# Reshaping a minibinder against bacterial flavodoxin

The starting design was an 89-residue minibinder, modelled with its third and fourth helices lying against a bacterial flavodoxin.

Target sequence: MKLSIVYHSESGNTEKAAEIIVNAIEQMDGIEVKAMNINNIDENFINESEAVIFGSPTYCGTCSWQMKKFLDTSGTLKLDGKLGGVVITENFIGGGADFAEITLMGCLLVRGMMVYSGGVKQVPTHFGAVLIKDGDEYQINKTKIFAQKFAKRALELFN

Starting design: DNRPITPQQRQALRDLFVRLRAYANKNLKADPDKQARSLAALDEFERQVFAVVDEPGWLNKVYDAAFKFVQKFDDDELDMIWKTLDGLH

On the binder's third helix, Asn60 and Tyr63 met target Asn141, Phe67 lay across target Asn141, Lys144 and Ile145, and Gln71 reached a target loop at Met28 and Asp29. On the fourth helix, Asp75 formed a salt bridge with target Lys152, Asp79 and Trp82 met target Gln122, and Asp86 bonded to target Tyr138.

Every structure and every effect on binding described here was computed, and none was measured. Each variant was built from, and compared with, the best design so far, called the working design.

## 1. Lysine 83 to glutamine

The lysine 83 to glutamine variant showed much poorer predicted binding. The lysine, on the fourth helix, had only grazed target Gln122, yet its neutral replacement left the binder with no reliable placement on the target. So faint a contact did not explain the loss, and the change was dropped.

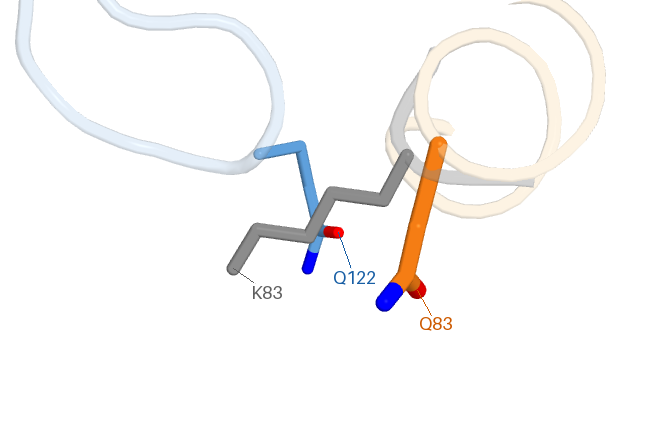
Lysine 83 to glutamine beside target Gln122, with the old side chain in gray, the new one in orange and the target in blue. In every panel, a dashed line is a polar contact in that particular model; the text counts only contacts that most of the models share.

## 2. Aspartate 86 to tyrosine

Changing aspartate 86 to tyrosine was expected to weaken the complex. Both side chains hydrogen-bonded to target Tyr138 and rested against it, and the ring also reached target Val123. The extra contact brought no benefit, perhaps because this end of the fourth helix suited a compact acid better than a bulky ring. Aspartate stayed.

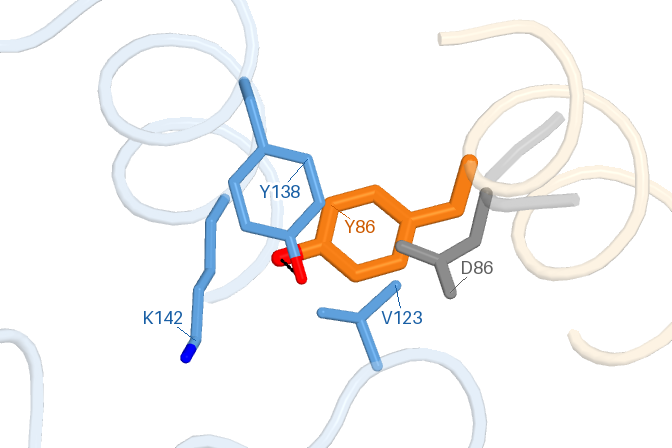
Aspartate 86 to tyrosine, with target Val123, Tyr138 and Lys142.

## 3. Asparagine 60 to methionine and aspartate 79 to lysine

After asparagine 60 became methionine and aspartate 79 became lysine, predicted affinity was far lower. Asn60 had hydrogen-bonded to target Asn141, and Asp79 to the backbone of target Gln122. Methionine lacks the amide for the first bond, while lysine reversed the charge at the second. No dependable pose emerged, and the pair was discarded without revealing which change mattered more.

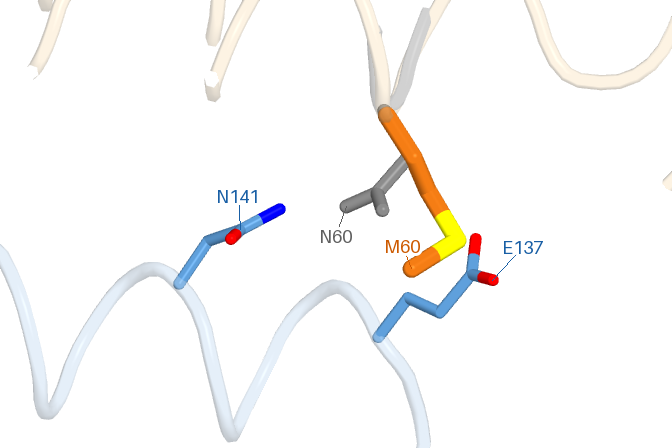
Asparagine 60 to methionine near target Glu137 and Asn141, with the variant laid onto the earlier design's pose.

## 4. Histidine 89 to tyrosine

With histidine 89 changed to tyrosine, affinity was predicted to increase. The histidine, at the binder's C-terminus, had leaned on target Tyr138. Tyrosine kept that contact and added a hydrogen bond to target Asn141, so its longer reach probably helped secure the end of the chain. This variant became the working design.

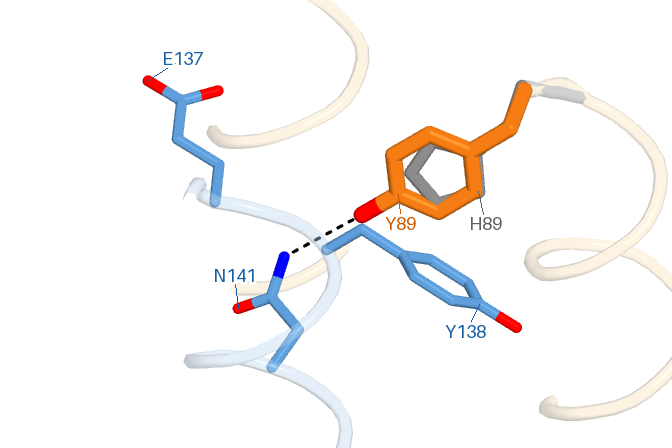
Histidine 89 to tyrosine, with target Glu137, Tyr138 and Asn141.

## 5. Leucine 78 to glutamine

The leucine 78 to glutamine variant showed much poorer modelled binding. From the fourth helix, leucine had packed against target Lys152, whereas glutamine hydrogen-bonded to target Gln122. Binder Gln71 and Asp86 gained contacts, but Phe67 and Val70 lost their backbone bond and packing, respectively, at target Gln148, and Phe67 left target Asn141. A nonpolar side chain here may have helped seat the neighbouring helix, and leucine was retained.

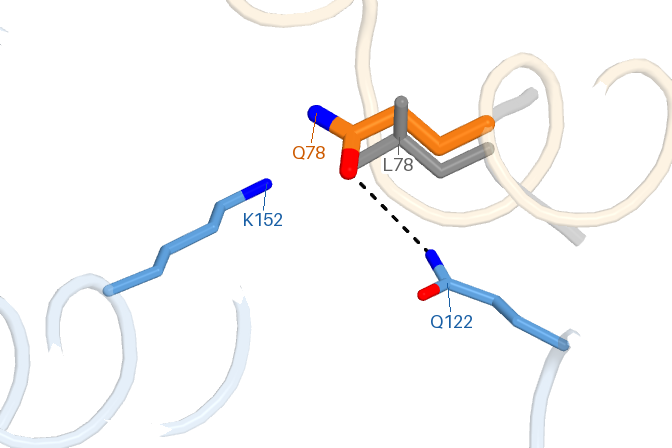
Leucine 78 to glutamine, with target Gln122 and Lys152.

## 6. Glutamate 55 to glutamine

Changing glutamate 55 to glutamine was expected to leave the complex about as stable as before. Neither side chain at this loop position made lasting contact with the target, which probably explained why the charge mattered little. The change was not adopted.

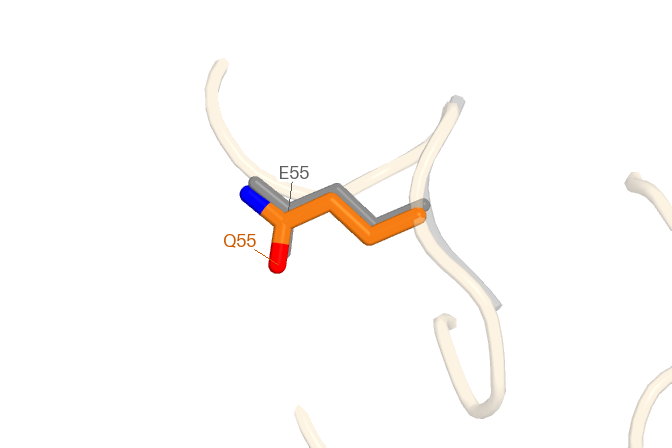
Glutamate 55 to glutamine, with no target residue close enough to be drawn.

## 7. Aspartate 79 to glutamate

After aspartate 79 became glutamate, predicted affinity was about the same. The longer acid still packed against target Gln122 and bonded to its backbone. It no longer touched target Lys121, and binder Asp76 lost a salt bridge to that lysine, suggesting that the hold on Gln122 counted for more. The working design kept aspartate.

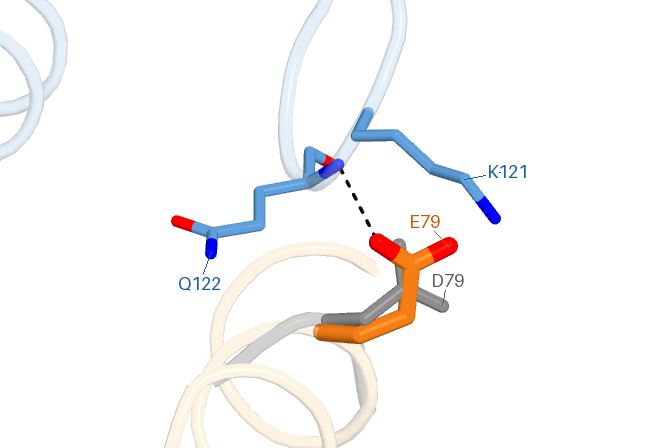
Aspartate 79 to glutamate, with target Lys121 and Gln122.

## 8. Phenylalanine 73 to tyrosine and lysine 83 to leucine

With phenylalanine 73 changed to tyrosine and lysine 83 to leucine, affinity was predicted to fall sharply. Phe73, in the loop between the contacting helices, had bonded to target Lys152 through its backbone, and Lys83 had rested on target Gln122. The variant could not be placed with confidence, so no new contacts showed whether the added hydroxyl or the nonpolar leucine was responsible. Both were dropped.

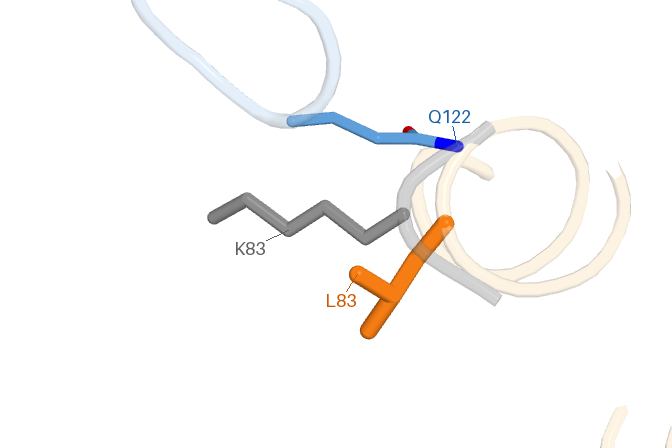
Lysine 83 to leucine, with target Gln122.

## 9. Lysine 68 to arginine and valine 70 to isoleucine

The variant combining lysine 68 to arginine with valine 70 to isoleucine showed poorer predicted binding. Both were conservative changes on the third helix. Arginine merely brushed target Gln27, as lysine had, and isoleucine took over valine's packing on target Gln148. The contacts offered no explanation for the decline, and the pair was set aside.

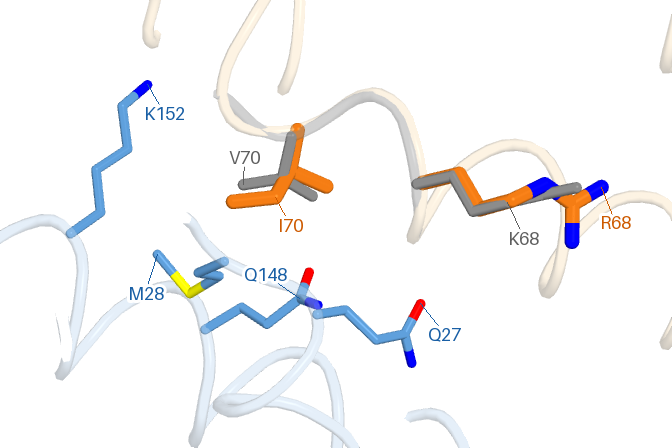
Lysine 68 to arginine and valine 70 to isoleucine, with target Gln27, Met28, Gln148 and Lys152.

## 10. Aspartate 79 to serine

Changing aspartate 79 to serine was expected to weaken the complex greatly. Aspartate had touched target Lys121 and bonded to the Gln122 backbone, but with serine the binder found no convincing pose. Since glutamate had been tolerated, the position seemed to need an acid with enough reach to meet this target loop. Aspartate remained.

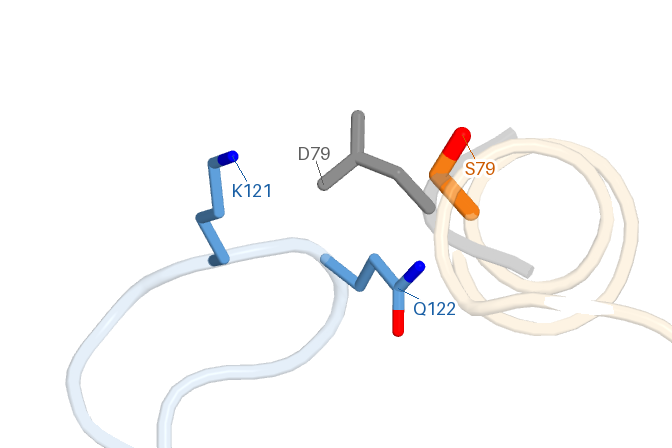
Aspartate 79 to serine, with target Lys121 and Gln122.

## 11. Tyrosine 63 to asparagine and aspartate 86 to tryptophan

After tyrosine 63 became asparagine and aspartate 86 became tryptophan, computed affinity was far lower. Position 63 still touched target Asn141, but binder Asn60 lost its hydrogen bond to that residue. Tryptophan spread across target Val123, Tyr138, Asn141, Lys142 and Ile145, without aspartate's bond to Tyr138. Broader packing may have been a poor trade for those polar bonds, although the two changes could not be judged separately. Neither was kept.

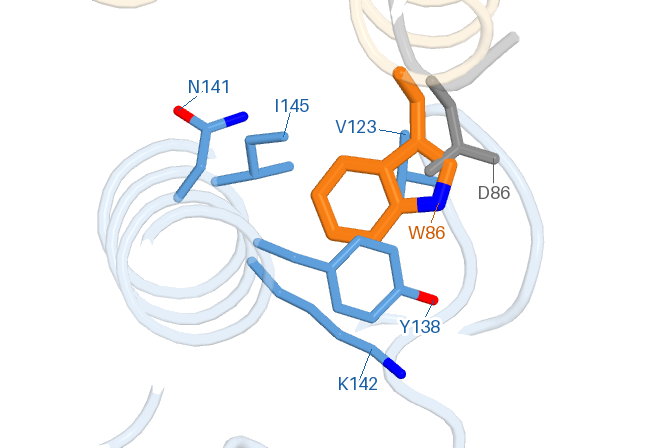
Aspartate 86 to tryptophan, with target Val123, Tyr138, Asn141, Lys142 and Ile145.

## 12. Asparagine 60 to tyrosine and glutamine 71 to isoleucine

With asparagine 60 changed to tyrosine and glutamine 71 to isoleucine, affinity was predicted to decrease. Tyr60 kept the packing on target Glu137 but lost the bond to Asn141. Gln71 had packed on target Met28 and Asp29 and bonded to the latter's backbone, whereas isoleucine only skimmed them and Leu155. Losing either amide from the third helix could have been costly, and the pair was rejected.

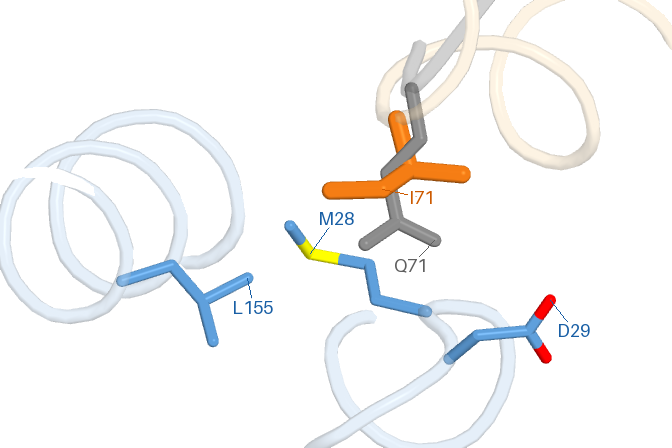
Glutamine 71 to isoleucine, with target Met28, Asp29 and Leu155.

## 13. Glutamine 71 to phenylalanine

The glutamine 71 to phenylalanine variant showed much poorer predicted binding. The ring lay against target Met28 but could not hydrogen-bond to the Asp29 backbone. Binder Phe67 also lost its backbone bond to target Gln148, and Leu78 its packing on target Lys152. Made alone, this change suggested that the glutamine's amide helped hold the wider interface in position. Glutamine was retained.

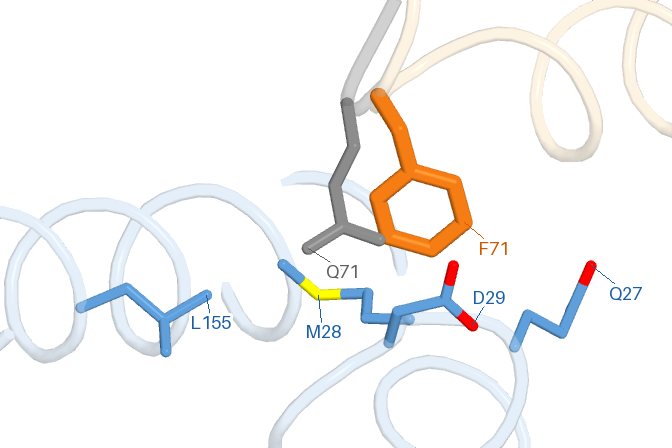
Glutamine 71 to phenylalanine, with target Gln27, Met28, Asp29 and Leu155.

## 14. Aspartate 86 to glutamate

Changing aspartate 86 to glutamate was expected to leave the complex essentially unchanged in strength. Glutamate preserved both the bond and the packing with target Tyr138, although binder Asp79 slipped off target Lys121. This fitted a preference for an acid over a large ring here, with some freedom in length. The change was not carried forward.

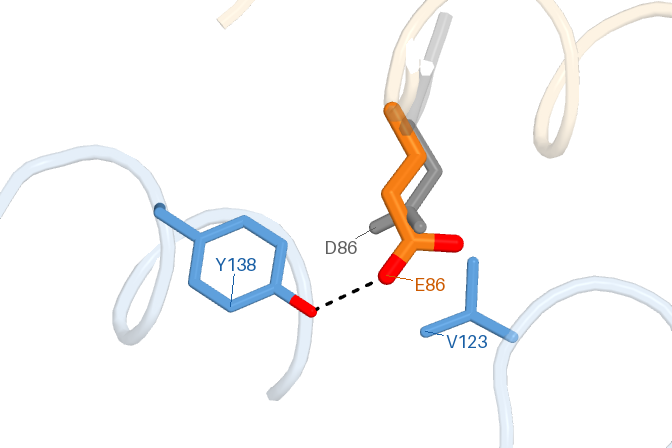
Aspartate 86 to glutamate, with target Val123 and Tyr138.

## 15. Phenylalanine 67 to histidine

After phenylalanine 67 became histidine, modelled affinity was about the same. From the third helix, histidine kept the packing on target Lys144, Ile145 and Gln148 and the backbone bond to Gln148. It added hydrogen bonds to target Asn141 and Gln148, while binder Val70 reached target Met28. These gains may only have offset the cost of burying a more polar ring, and phenylalanine stayed.

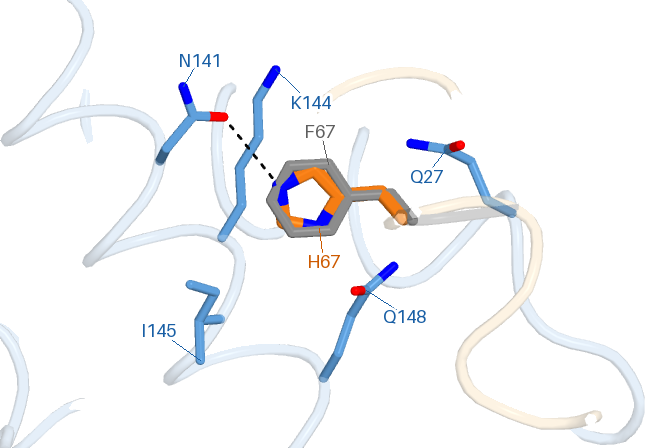
Phenylalanine 67 to histidine, with target Gln27, Asn141, Lys144, Ile145 and Gln148.

## 16. Tryptophan 82 to tyrosine

With tryptophan 82 changed to tyrosine, affinity was predicted to increase. Both rings extended from the fourth helix to pack on target Gln122 and Ile145, but in the variant binder Val70 also met target Met28. That contact had appeared with histidine 67 to no advantage, so it was an incomplete explanation; the smaller ring may simply have fitted better. This variant became the working design.

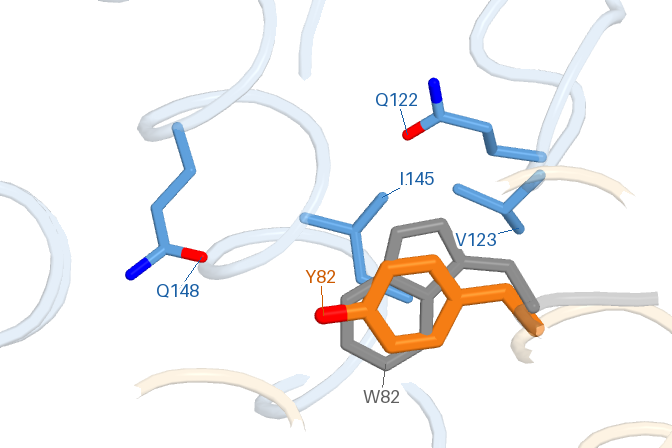
Tryptophan 82 to tyrosine, with target Gln122, Val123, Ile145 and Gln148.

## 17. Alanine 66 to serine and lysine 83 to threonine

The variant combining alanine 66 to serine with lysine 83 to threonine showed better predicted binding. Position 66, on the third helix, stayed clear of the target, and threonine only grazed target Gln122, as lysine had. Binder Asn60 lost its packing on target Glu137, and Phe67 on target Asn141. The contacts did not explain the gain, and neither change could be credited alone, though a positive charge at position 83 was evidently not essential. Both were kept.

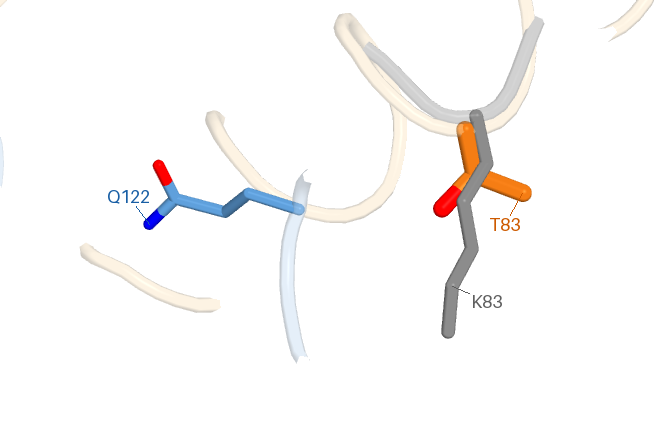
Lysine 83 to threonine, with target Gln122.

## What the predictions favored

The best design carried four changes: alanine 66 to serine, tryptophan 82 to tyrosine, lysine 83 to threonine and histidine 89 to tyrosine. Its predicted binding was far better than the starting design's, and its interface was modelled with confidence.

Final design: DNRPITPQQRQALRDLFVRLRAYANKNLKADPDKQARSLAALDEFERQVFAVVDEPGWLNKVYDASFKFVQKFDDDELDMIYTTLDGLY

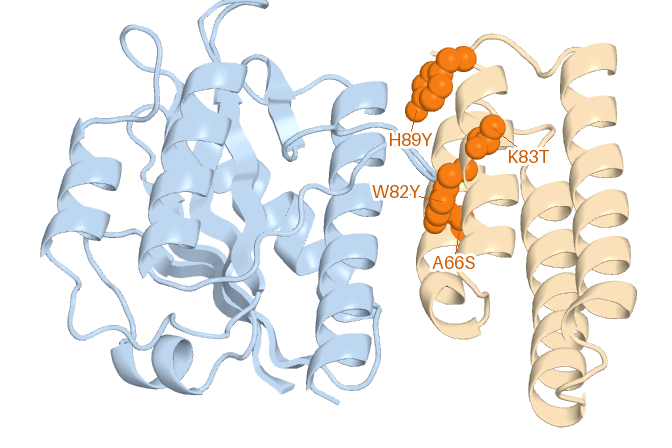
The final complex, with the target in pale blue, the binder in pale orange and the side chains that differ from the start as orange spheres.

The predictions favored a binder that combined moderate-sized rings with well-placed polar anchors. Phenylalanine or histidine at position 67 covered target Lys144, Ile145 and Gln148, and tyrosine suited both position 82, against target Gln122 and Ile145, and position 89, against target Tyr138 and Asn141. Nonpolar Leu78, finally resting on target Gln122, was preferred to glutamine.

Among the anchors, the predictions favored glutamine at position 71 for the target's Asp29 backbone, an acid at 79 for its Gln122 backbone and an acid at 86 for its Tyr138. Asn60 and Tyr63 continued to meet target Asn141, though neither was tested alone. Salt bridges from Asp64 to target Lys144, and from Asp75 to target Lys152 and Arg153, were also present but untested.

The changes to avoid, by these predictions, were nonpolar side chains at position 71, large rings at 86, serine at 79, and glutamine at 78 or 83. Extra contacts alone did not reliably improve predicted binding, and the favored designs kept their polar anchors intact.